# Designing an antibody Fv against an ABM domain-containing protein

The target is an ABM domain-containing protein from Basidiomycota.

Target sequence: MVYTIIVHLKAKDLDSAEKIAWKLVDAATVYRKDKEQLGWLVHRDPKDPLKFAIVERFVNEASQKYHLENPYWLTFDPYVIPLLDGPMDLTRWEELPVPEPNQDSFEAGQKAQ

Starting design, each chain numbered sequentially: VH: EVQLQQSGPELVQPGASVKISCKTSGYDFTYLAIHWVKQSHGKSLEWIGGISVRYDVISYKQSFKDKATLTVDKSSSTAYMELNSLTSEDSAVYYCATQNFAYWGQGTLVTVSA VL: DILLTQSPAILSVSPGERVSFSCRASQSIRRRLHWFQQRINGSPRLLIEYAHWLQSGIPSRFSGSGSGTDFTLTINSVESEDIADYYCQQFSSASWTFGSGTKLEIK

Folding the sequences together gives this model.
């Protein structure tokens, strides 16, 4: 079952937020290539420039080990944590299985596989 | 403010092992990643590897995988590097560094006597 | 491994002059590059993080520029305390590397 981690971050101030935004984008360009990584997506709150969110999708819970084995991890938490206003808020989820698109009453999807 | 205090100089014989310590203070050790760097006399710096304290994740430069072993002791806020099977080519100053190389220890001179 | 080529090996300038240090990467590393100063008998000191951002406590006469493969460290007006070796470091690959360094001398 696809395993999802959602992380919320808040920067100390706007200067820290600029560094966090850059670091998140840079991290995404690296982590999206990890083995059994299905998505490493970064977001900024449209109303609060200090707030960010990360959505990390893995093939399964065990797949997270490949992410933690990436040496980029050695630079990520030690750089980001000092820039935060408080700890990261991390939650863990199992993605509900949504069937592949089928033709139905509100949307005709492609069935070619 | 992070401070790093390394153990003193080592004079060792070929084939021996040495364990260098790097004691941290001034920041929560569990949030640190500790990097180790070699500098041979009059030469550039070489990254050996690094260890994330919180996640116990270790990464080595390939050329050092069979030479160096990185560990941490959370109770003493201390990182260690053990170098095995020493040769004269291992004679160098060894540094620890943390917070993405923003803070460095004072260095530990290792001399492998011929 | 990504190779970092620093040039020249030695820079010799007069006090008050502007000096630039070059670091060239063998492939694009975006801004994953740090600059360090090492005075004789001292530990390396981080000057510039991520190619551009001046580290806290570093004098404003230091600046960094560049992205991709070509990076420059600049000292606007060299002072005698700037006598040191200067290194660039990349952290874009699994194996991080340092350049061979540029020695700054004051005439």
């Amino acid at each position: 079952m696809v395993y999802t981690i959602i992380v919320h971050l808040k920067a100390k101030d706007l200067d820290s937020a600029e560094k966090i935004a850059w670091k998140l984008v840079d991290a995404a360009t690296v982590y999206r290539k990890d083995k059994e990584q299905l998505g490493w997506l970064v977001h900024r709150d449209p109303k609060d420039p200090l707030k960010f969110a990360i959505v990390e999708r893995f093939v399964n819970e065990a797949s997270q080990k490949y992410h933690l084995e990436n040496p980029y991890w050695l630079t990520f938490d030690p750089y980001v944590i000092p820039l935060l206003d408080g700890p990261m808020d991390l939650t863990r989820w199992e993605e509900l299985p949504v069937p592949e698109p089928n033709q139905d009453s509100f949307e005709a999807g492609q069935k070619a596989q | 403010e992070v401070q790093l205090q390394q153990s003193g100089p080592e004079l060792v014989q070929p084939g021996a092992s040495v364990k260098i310590s790097c004691k941290t203070s001034g920041y929560d050790f569990t949030y640190l990643a500790i990097h180790w760097v070699k500098q041979s006399h009059g030469k550039s710096l070489e990254w050996i590897g690094g260890i994330s304290v919180r996640y116990d994740v270790i990464s080595y430069k390939q050329s050092f995988k069979d030479k160096a072993t990185l560990t941490v002791d959370k109770s003493s806020s201390t990182a260690y590097m053990e170098l095995n099977s020493l040769t004269s080519e291992d004679s160098a100053v060894y540094y620890c560094a943390t917070q993405n190389f923003a803070y460095w220890g004072q260095g530990t001179l290792v001399t492998v006597s011929a | 491994d990504i190779l970092l080529t620093q040039s020249p090996a030695i820079l010799s300038v007069s006090p008050g002059e502007r000096v630039s240090f070059s670091c060239r990467a063998s492939q694009s590393i975006r801004r994953r590059l740090h600059w360090f100063q090492q005075r004789i008998n001292g530990s390396p000191r981080l000057l510039i993080e991520y190619a551009h951002w001046l580290q806290s406590g570093i004098p404003s006469r230091f600046s960094g520029s560049g992205s991709g493969t070509d990076f420059t460290l600049t000292i606007n007006s060299v002072e005698s305390e700037d006598i040191a070796d200067y290194y660039c470091q990349q952290f874009s690959s699994a194996s991080w590397t340092f350049g061979s360094g540029t020695k700054l001398e004051i005439k």

Every structure and binding effect described here is a computed prediction, and none has been measured.

## 1. H:p.Tyr27Glu and H:p.Arg54Tyr

H: and L: mark the binder's heavy and light chains, and target residues carry no prefix. H:Tyr27 in CDR-H1 grazes Ile81 and Pro82, while H:Arg54 in CDR-H2 brushes Ile81. Suppose both changes were introduced. What would happen to predicted binding?

Result: It would probably weaken sharply, so the starting sequence remains the working design. The mutant cannot be placed reliably on the target. Such light contacts hardly explain the loss, though the ring of H:Tyr27 may help shape its loop.

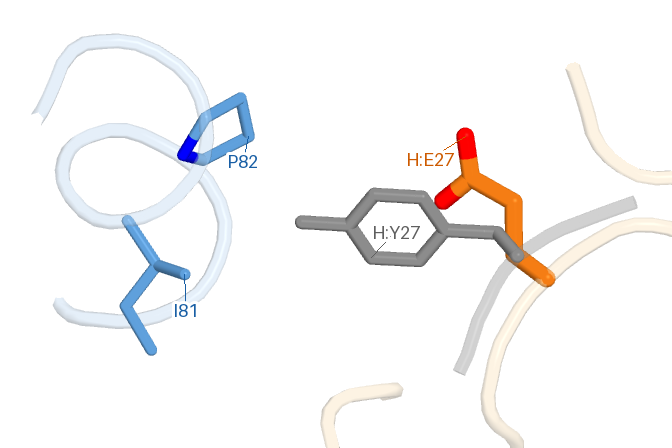
H:p.Tyr27Glu near Ile81 and Pro82, with the old side chain gray, the new one orange and target residues blue. Throughout, dashed lines are the polar contacts of just the one model drawn; the text counts only contacts that most of the models share.

## 2. L:p.Glu49Trp and L:p.Trp53Val

The framework residue L:Glu49 forms a salt bridge with Lys19, and both hydrogen-bonds to and rests against Tyr79. L:Trp53 in CDR-L2 lies against Lys19 and Trp22. Does this mutant enhance predicted binding?

Result: No, it greatly reduces it, and no dependable complex emerges. Tryptophan cannot pair with the lysine's charge, and valine covers much less surface than an indole ring. Either could be responsible.

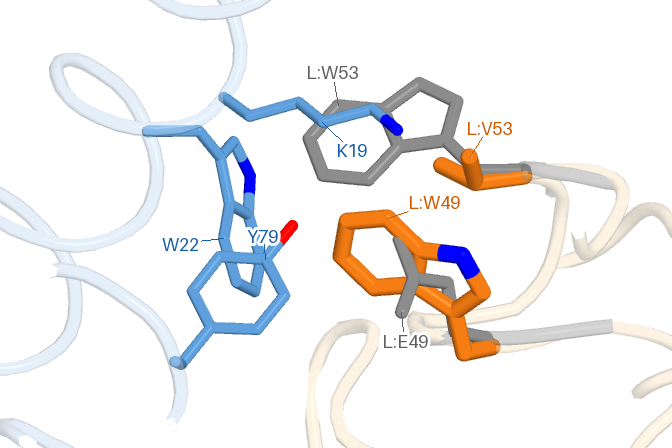
L:p.Glu49Trp and L:p.Trp53Val, overlaid on the earlier design's pose, with Lys19, Trp22 and Tyr79.

## 3. H:p.Tyr27Val and H:p.Tyr55Phe

H:Tyr27 sits at the fringe of Ile81 and Pro82. H:Tyr55 in CDR-H2 presses on Trp73 and Asp77 and hydrogen-bonds to the latter. Which bin does the prediction put this mutant in: stronger binder, weaker binder or no change?

Result: Much weaker binder, with an uncertain position on the target. Phenylalanine lacks the hydroxyl that could bond to Asp77. However, H:Tyr27 is also lost, as in mutant 1, so the hydroxyl may not be the whole story.

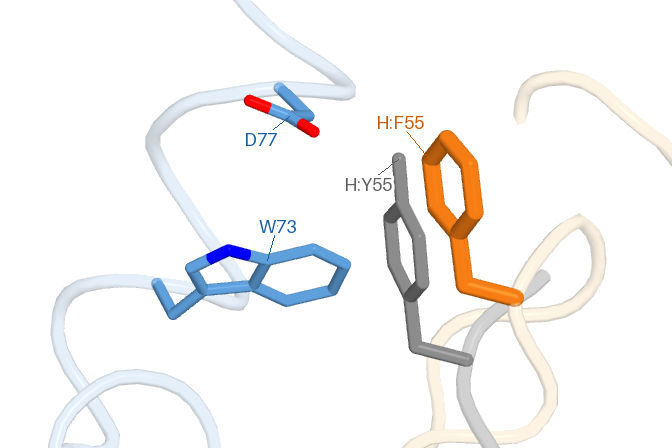
H:p.Tyr55Phe beside Trp73 and Asp77.

## 4. L:p.Arg31Lys and L:p.Trp53Phe

L:Arg31 in CDR-L1 leans on Trp22, which L:Trp53 also contacts along with Lys19. How does computed binding shift, if at all?

Result: It shifts far downward, and the binding geometry is unresolved. The changes preserve charge and aromatic character, but Trp22 may need the broad, flat faces of arginine and tryptophan.

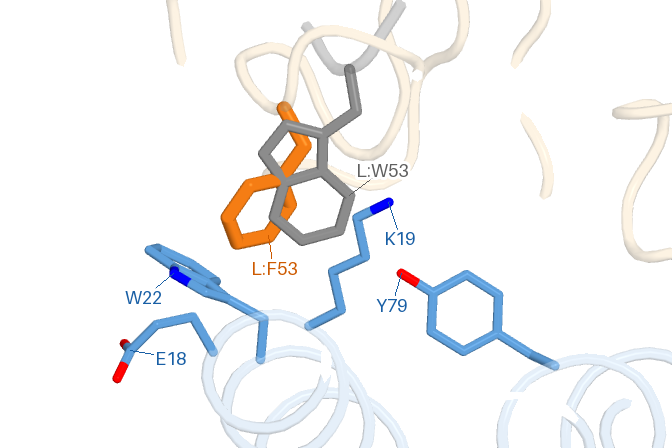
L:p.Trp53Phe with Glu18, Lys19, Trp22 and Tyr79.

## 5. L:p.Tyr50Phe and L:p.Trp53Gln

L:Tyr50 in CDR-L2 nestles against Trp22, Lys23 and Tyr79 and hydrogen-bonds to Lys23. Nearby, L:Trp53 covers Lys19 and Trp22. Is predicted binding enhanced?

Result: No, it is greatly diminished, and the model finds no convincing fit. Removing a hydroxyl and a large ring together plausibly costs both the bond to Lys23 and packing around Trp22.

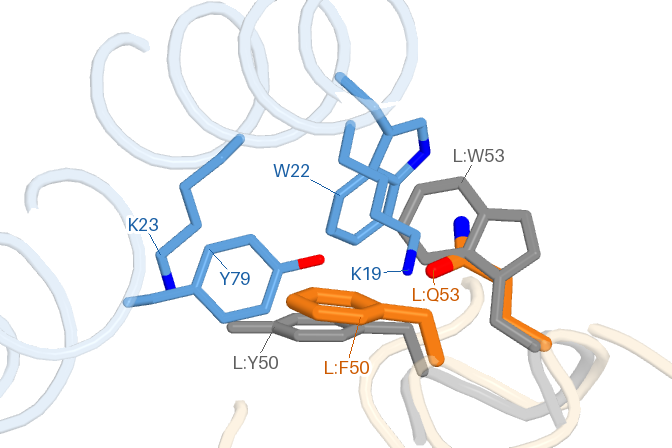
L:p.Tyr50Phe and L:p.Trp53Gln, overlaid on the earlier design's pose, with Lys19, Trp22, Lys23 and Tyr79.

## 6. L:p.Arg30Ser and L:p.Trp53Phe

L:Arg30 in CDR-L1 makes a salt bridge with Asp26, and L:Trp53 rests on Lys19 and Trp22. Suppose this pair of changes were introduced. What would happen to predicted binding?

Result: It would probably weaken, again without a trustworthy complex. Serine cannot supply the charge that complements Asp26. The drop is smaller than in mutant 4, which shares L:p.Trp53Phe, hinting that this change is easier to bear than L:p.Arg31Lys.

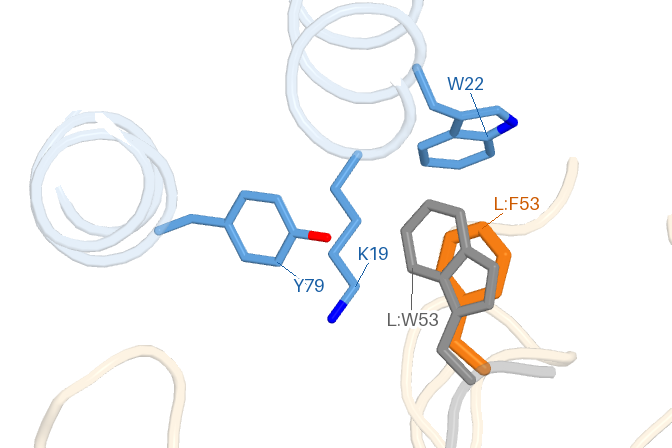
L:p.Trp53Phe next to Lys19, Trp22 and Tyr79.

## 7. H:p.Ser52Ile and L:p.Arg31Gly

H:Ser52 in CDR-H2 only skims Trp73 and Leu74, while L:Arg31 lies along Trp22. Does this mutant enhance computed binding?

Result: No, it reduces it steeply and leaves the binder's placement in doubt. Glycine offers Trp22 no side chain and may loosen the loop. Branched isoleucine could also crowd its neighbours, but the two effects cannot be separated.

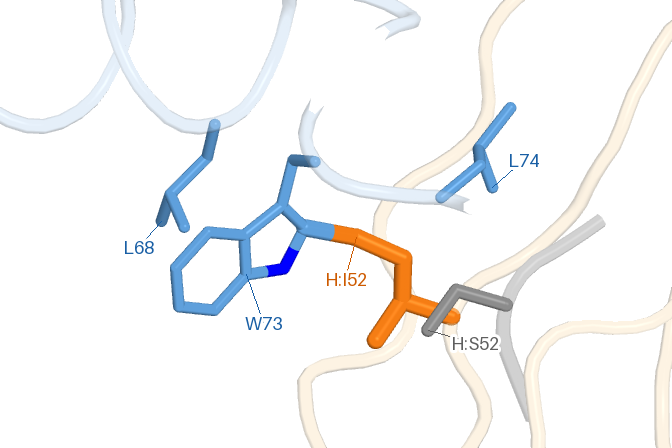
H:p.Ser52Ile with Leu68, Trp73 and Leu74.

## 8. H:p.Asn100Val and L:p.Trp96Phe

H:Asn100 in CDR-H3 touches Thr75 and hydrogen-bonds to its backbone. L:Trp96 in CDR-L3 sits against Leu74 and Thr75. Is the prediction a stronger binder, a weaker binder or no change?

Result: Much stronger binder, and this mutant becomes the working design. H:Val100 gives up the hydrogen bond but contacts Thr75, Pro78 and Tyr79. L:Phe96 stays on Thr75 and lets go of Leu74. A compact nonpolar side chain probably suits this largely hydrophobic helical surface, and the smaller ring may ease the fit. The credit belongs to the pair.

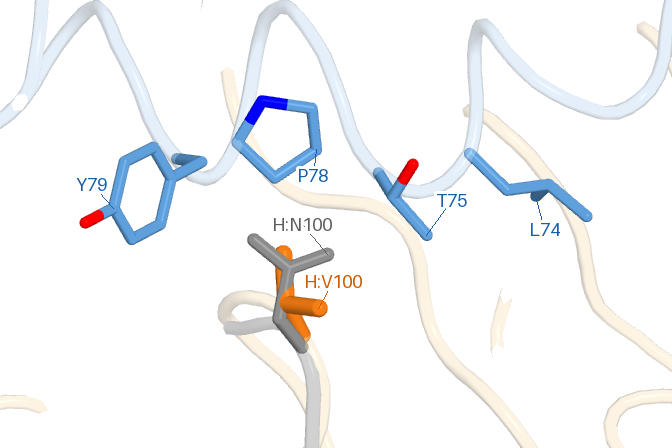
H:p.Asn100Val among Leu74, Thr75, Pro78 and Tyr79.

## 9. H:p.Gly50Ala and L:p.Trp53Asp

H:Gly50 in CDR-H2 just reaches Leu74, and L:Trp53 still covers Lys19 and Trp22. Which way does predicted binding shift, if at all?

Result: Far downward from the new working design, with no reliable arrangement of the partners. Aspartate might seem a match for Lys19, but it likely cannot replace the ring's packing and may be repelled by nearby Glu18. The alanine's share is unknown.

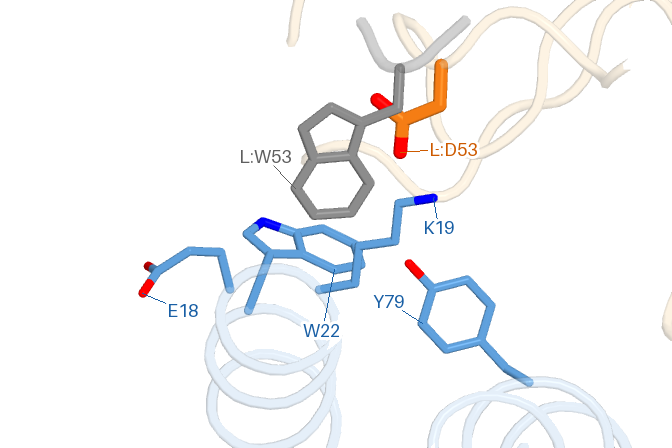
L:p.Trp53Asp with Glu18, Lys19, Trp22 and Tyr79.

## 10. H:p.Tyr31Asp, L:p.Arg30Gly and L:p.Ser92Tyr

H:Tyr31 in CDR-H1 rests on Ile81, and L:Arg30 pairs with Asp26. L:Ser92 in CDR-L3 has no lasting contact with the target. Is modelled binding enhanced?

Result: No, it is much diminished. H:Asp31 still meets Ile81, L:Gly30 loses hold of the target, and L:Tyr92 merely grazes Lys33. The missing salt bridge and a charge placed against hydrophobic Ile81 are both plausible costs.

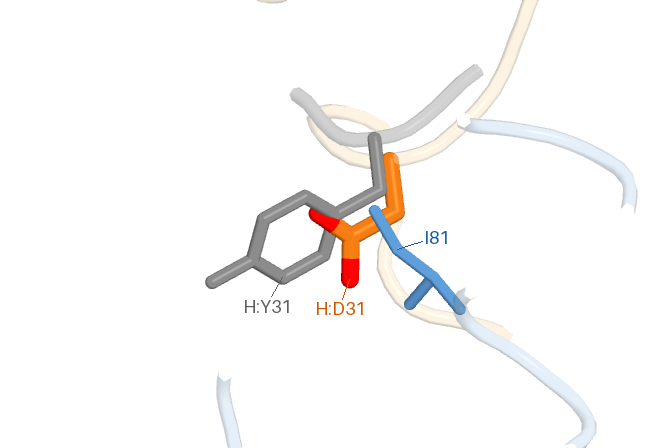
H:p.Tyr31Asp beside Ile81.

## 11. H:p.Tyr31Phe and L:p.Trp53Arg

H:Tyr31 contacts Ile81, and L:Trp53 spans Lys19 and Trp22. Suppose these changes were made. What would happen to predicted binding?

Result: It would probably weaken a great deal. H:Phe31 keeps Ile81, but L:Arg53 touches only Lys19, and the salt bridge from L:Glu49 to Lys19 disappears. New contacts of H:Ser59 with Pro71 and L:Arg32 with Val30 do not compensate. Besides uncovering Trp22, the arginine may disturb the neighbouring lysine with its like charge.

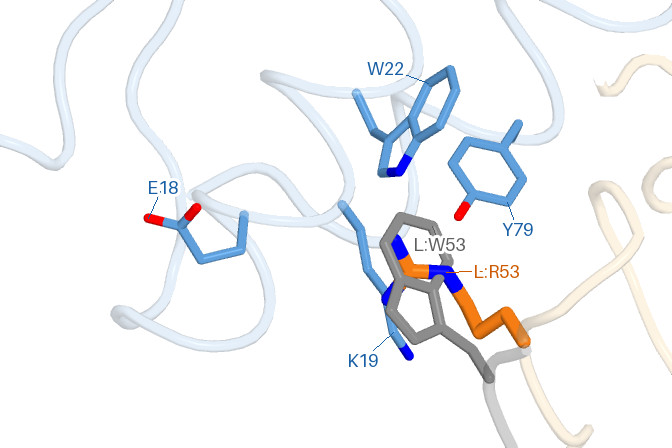
L:p.Trp53Arg with Glu18, Lys19, Trp22 and Tyr79.

## 12. L:p.Arg30Lys and L:p.Arg31Tyr

L:Arg30 is salt-bridged to Asp26, and L:Arg31 leans on Trp22. Does this mutant enhance predicted binding?

Result: No, it reduces it markedly, and the complex is poorly defined. Lysine keeps the charge but lacks arginine's forked hydrogen-bonding tip, while a rigid tyrosine may not settle against Trp22 as arginine does.

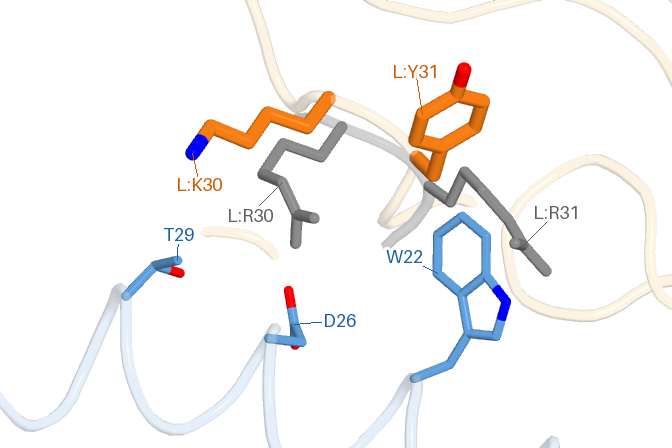
L:p.Arg30Lys and L:p.Arg31Tyr with Trp22, Asp26 and Thr29.

## 13. H:p.Val100Tyr and L:p.Arg32Lys

H:Val100 fits against Thr75, Pro78 and Tyr79. L:Arg32 in CDR-L1 lies against Asp26, forms a salt bridge with it and hydrogen-bonds to Thr29. Where does the prediction fall: stronger binder, weaker binder or no change?

Result: Much weaker binder, lacking a credible docking position. Tyrosine may be too bulky for the space valine fills, and lysine may be unable to serve Asp26 and Thr29 at once.

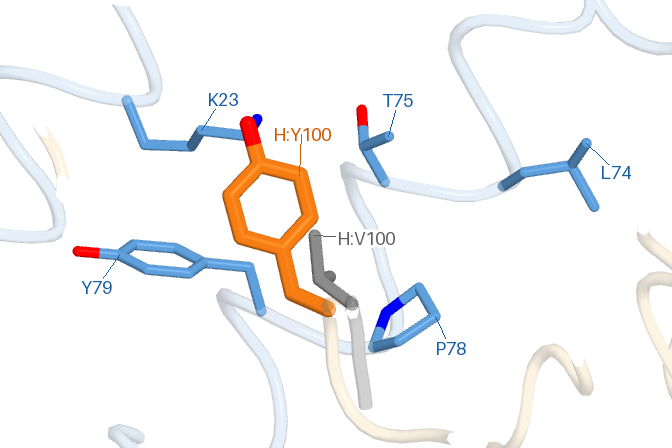
H:p.Val100Tyr with Lys23, Leu74, Thr75, Pro78 and Tyr79.

## 14. H:p.Ser52Met and H:p.Tyr55Arg

H:Ser52 lightly brushes Trp73 and Leu74. In the working design, H:Tyr55 hydrogen-bonds to Asp77. How does computed binding shift, if at all?

Result: It shifts upward, and both changes join the working design. H:Met52 settles against Trp73 and Asp77, while H:Arg55 lies on Trp73 and forms a salt bridge with Asp77. L:Trp53 also picks up Glu18. Flexible methionine probably fills space that serine leaves open, and arginine complements the acid, though neither is tested alone.

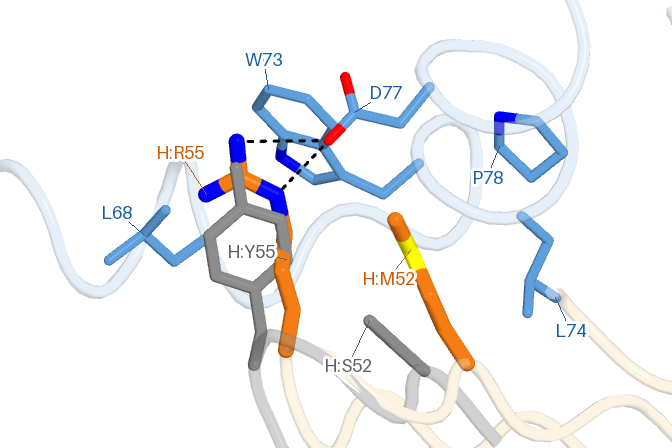
H:p.Ser52Met and H:p.Tyr55Arg with Leu68, Trp73, Leu74, Asp77 and Pro78.

## 15. H:p.Ser59Ala and L:p.Arg32Ser

H:Ser59 in CDR-H2 skims Pro71 and Leu74. L:Arg32 holds Asp26 through packing and a salt bridge, and hydrogen-bonds to Thr29. Is predicted binding enhanced?

Result: No, it is heavily diminished. H:Ala59 rests on Pro71 and H:Ala33 gains Pro78, but L:Ser32 manages only a hydrogen bond to Asp26. Losing arginine's charge and reach likely outweighs the added packing.

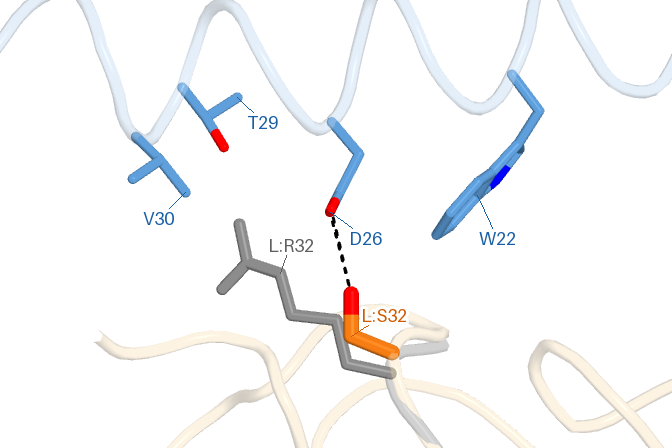
L:p.Arg32Ser with Trp22, Asp26, Thr29 and Val30.

## 16. H:p.Asp28Pro, H:p.Gly50Ser and L:p.Phe91Leu

H:Asp28 in CDR-H1 makes no consistent target contact, H:Gly50 grazes Leu74, and L:Phe91 in CDR-L3 presses on Thr75. Suppose all three changes were introduced. What would happen to predicted binding?

Result: It would likely improve, and the three enter the working design. H:Ser50 now sits against Leu74, which H:His35 releases. L:Leu91 only brushes Thr75, and H:Pro28 stays clear of the target. These contacts do not readily explain the gain, although proline may steady its loop.

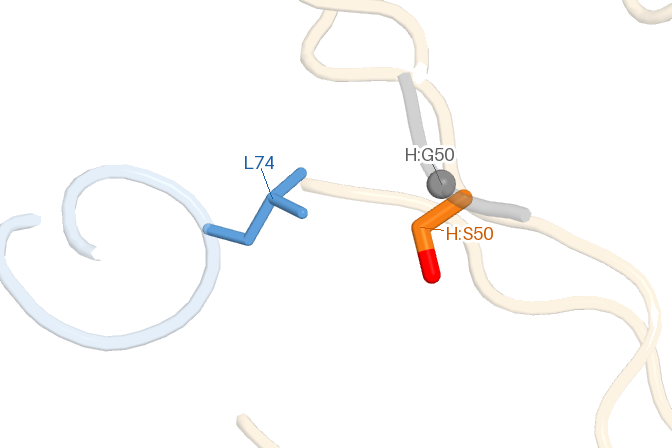
H:p.Gly50Ser beside Leu74.

## 17. H:p.Tyr31Glu and L:p.Tyr50Pro

H:Tyr31 rests on Ile81. L:Tyr50 contacts Trp22 and Tyr79 and hydrogen-bonds to Lys23. Does this mutant enhance predicted binding?

Result: No, it reduces it. H:Glu31 scarcely reaches Ile81, and L:Pro50 keeps only Trp22. L:Ala51 gains Trp22 and H:Val57 moves from Leu74 to Trp73, while H:Ala33 loses Leu74 and H:Arg55 loses Trp73. Removing both aromatic rings probably thins the packing and lets the binder shift.

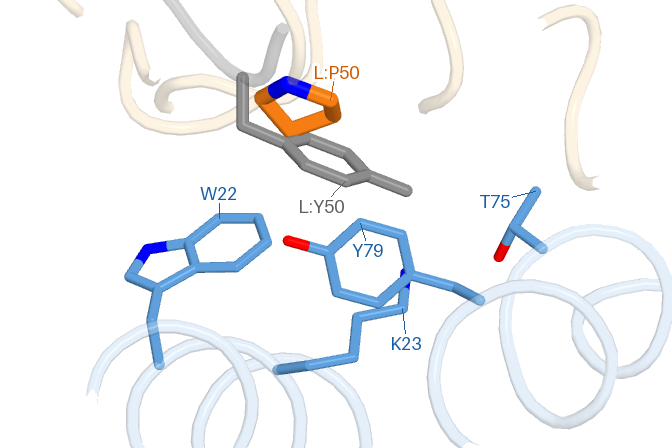
L:p.Tyr50Pro with Trp22, Lys23, Thr75 and Tyr79.

## The final design

Mutant 16 is the best overall, with a confidently modelled interface and far better predicted binding than the start. It carries H:p.Asp28Pro, H:p.Gly50Ser, H:p.Ser52Met, H:p.Tyr55Arg, H:p.Asn100Val, L:p.Phe91Leu and L:p.Trp96Phe.

Final sequence: VH: EVQLQQSGPELVQPGASVKISCKTSGYPFTYLAIHWVKQSHGKSLEWIGSIMVRRDVISYKQSFKDKATLTVDKSSSTAYMELNSLTSEDSAVYYCATQVFAYWGQGTLVTVSA VL: DILLTQSPAILSVSPGERVSFSCRASQSIRRRLHWFQQRINGSPRLLIEYAHWLQSGIPSRFSGSGSGTDFTLTINSVESEDIADYYCQQLSSASFTFGSGTKLEIK

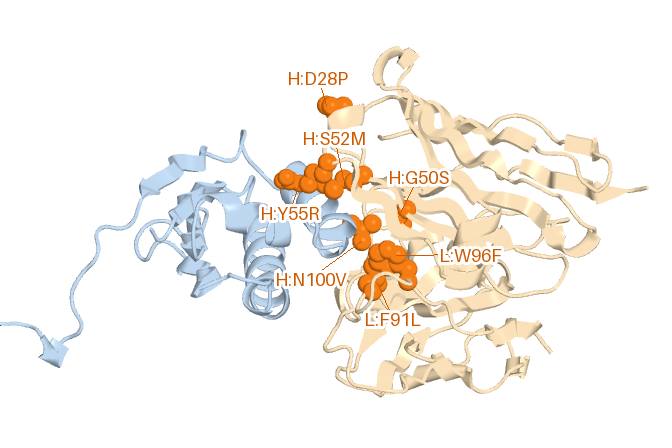
The whole final complex, with the target pale blue, the binder pale orange and side chains that differ from the start as orange spheres.

## What this target wants from a binder

Because every mutant combines changes, preferences at single positions are inferences.

On the target's helical stretch from Lys19 to Thr29, the predictions favor keeping the starting residues. L:Arg30 and L:Arg32 pair with Asp26, the latter also bonding to Thr29, and L:Glu49 pairs with Lys19. L:Arg31, L:Tyr50 and L:Trp53 surround Trp22, with the tyrosine also bonding to Lys23.

From Pro71 to Ile81, they favor well-sized, mostly nonpolar side chains. H:Val100 meets Thr75, Pro78 and Tyr79, L:Phe96 meets Leu74 and Thr75 in the final model, and L:Ala94 meets Pro71. The small H:Ala33, H:Ser50 and H:Val57 gather around Leu74, while H:Tyr31 covers Ile81. Trp73 and Asp77 suit a flexible H:Met52 beside a positively charged H:Arg55.

The predictions disfavor mutants that replace L:Trp53, L:Tyr50 or H:Tyr27, put an acid against Ile81, or bring a bulky ring to H:100. They also argue against exchanging the CDR-L1 arginines, even for lysine.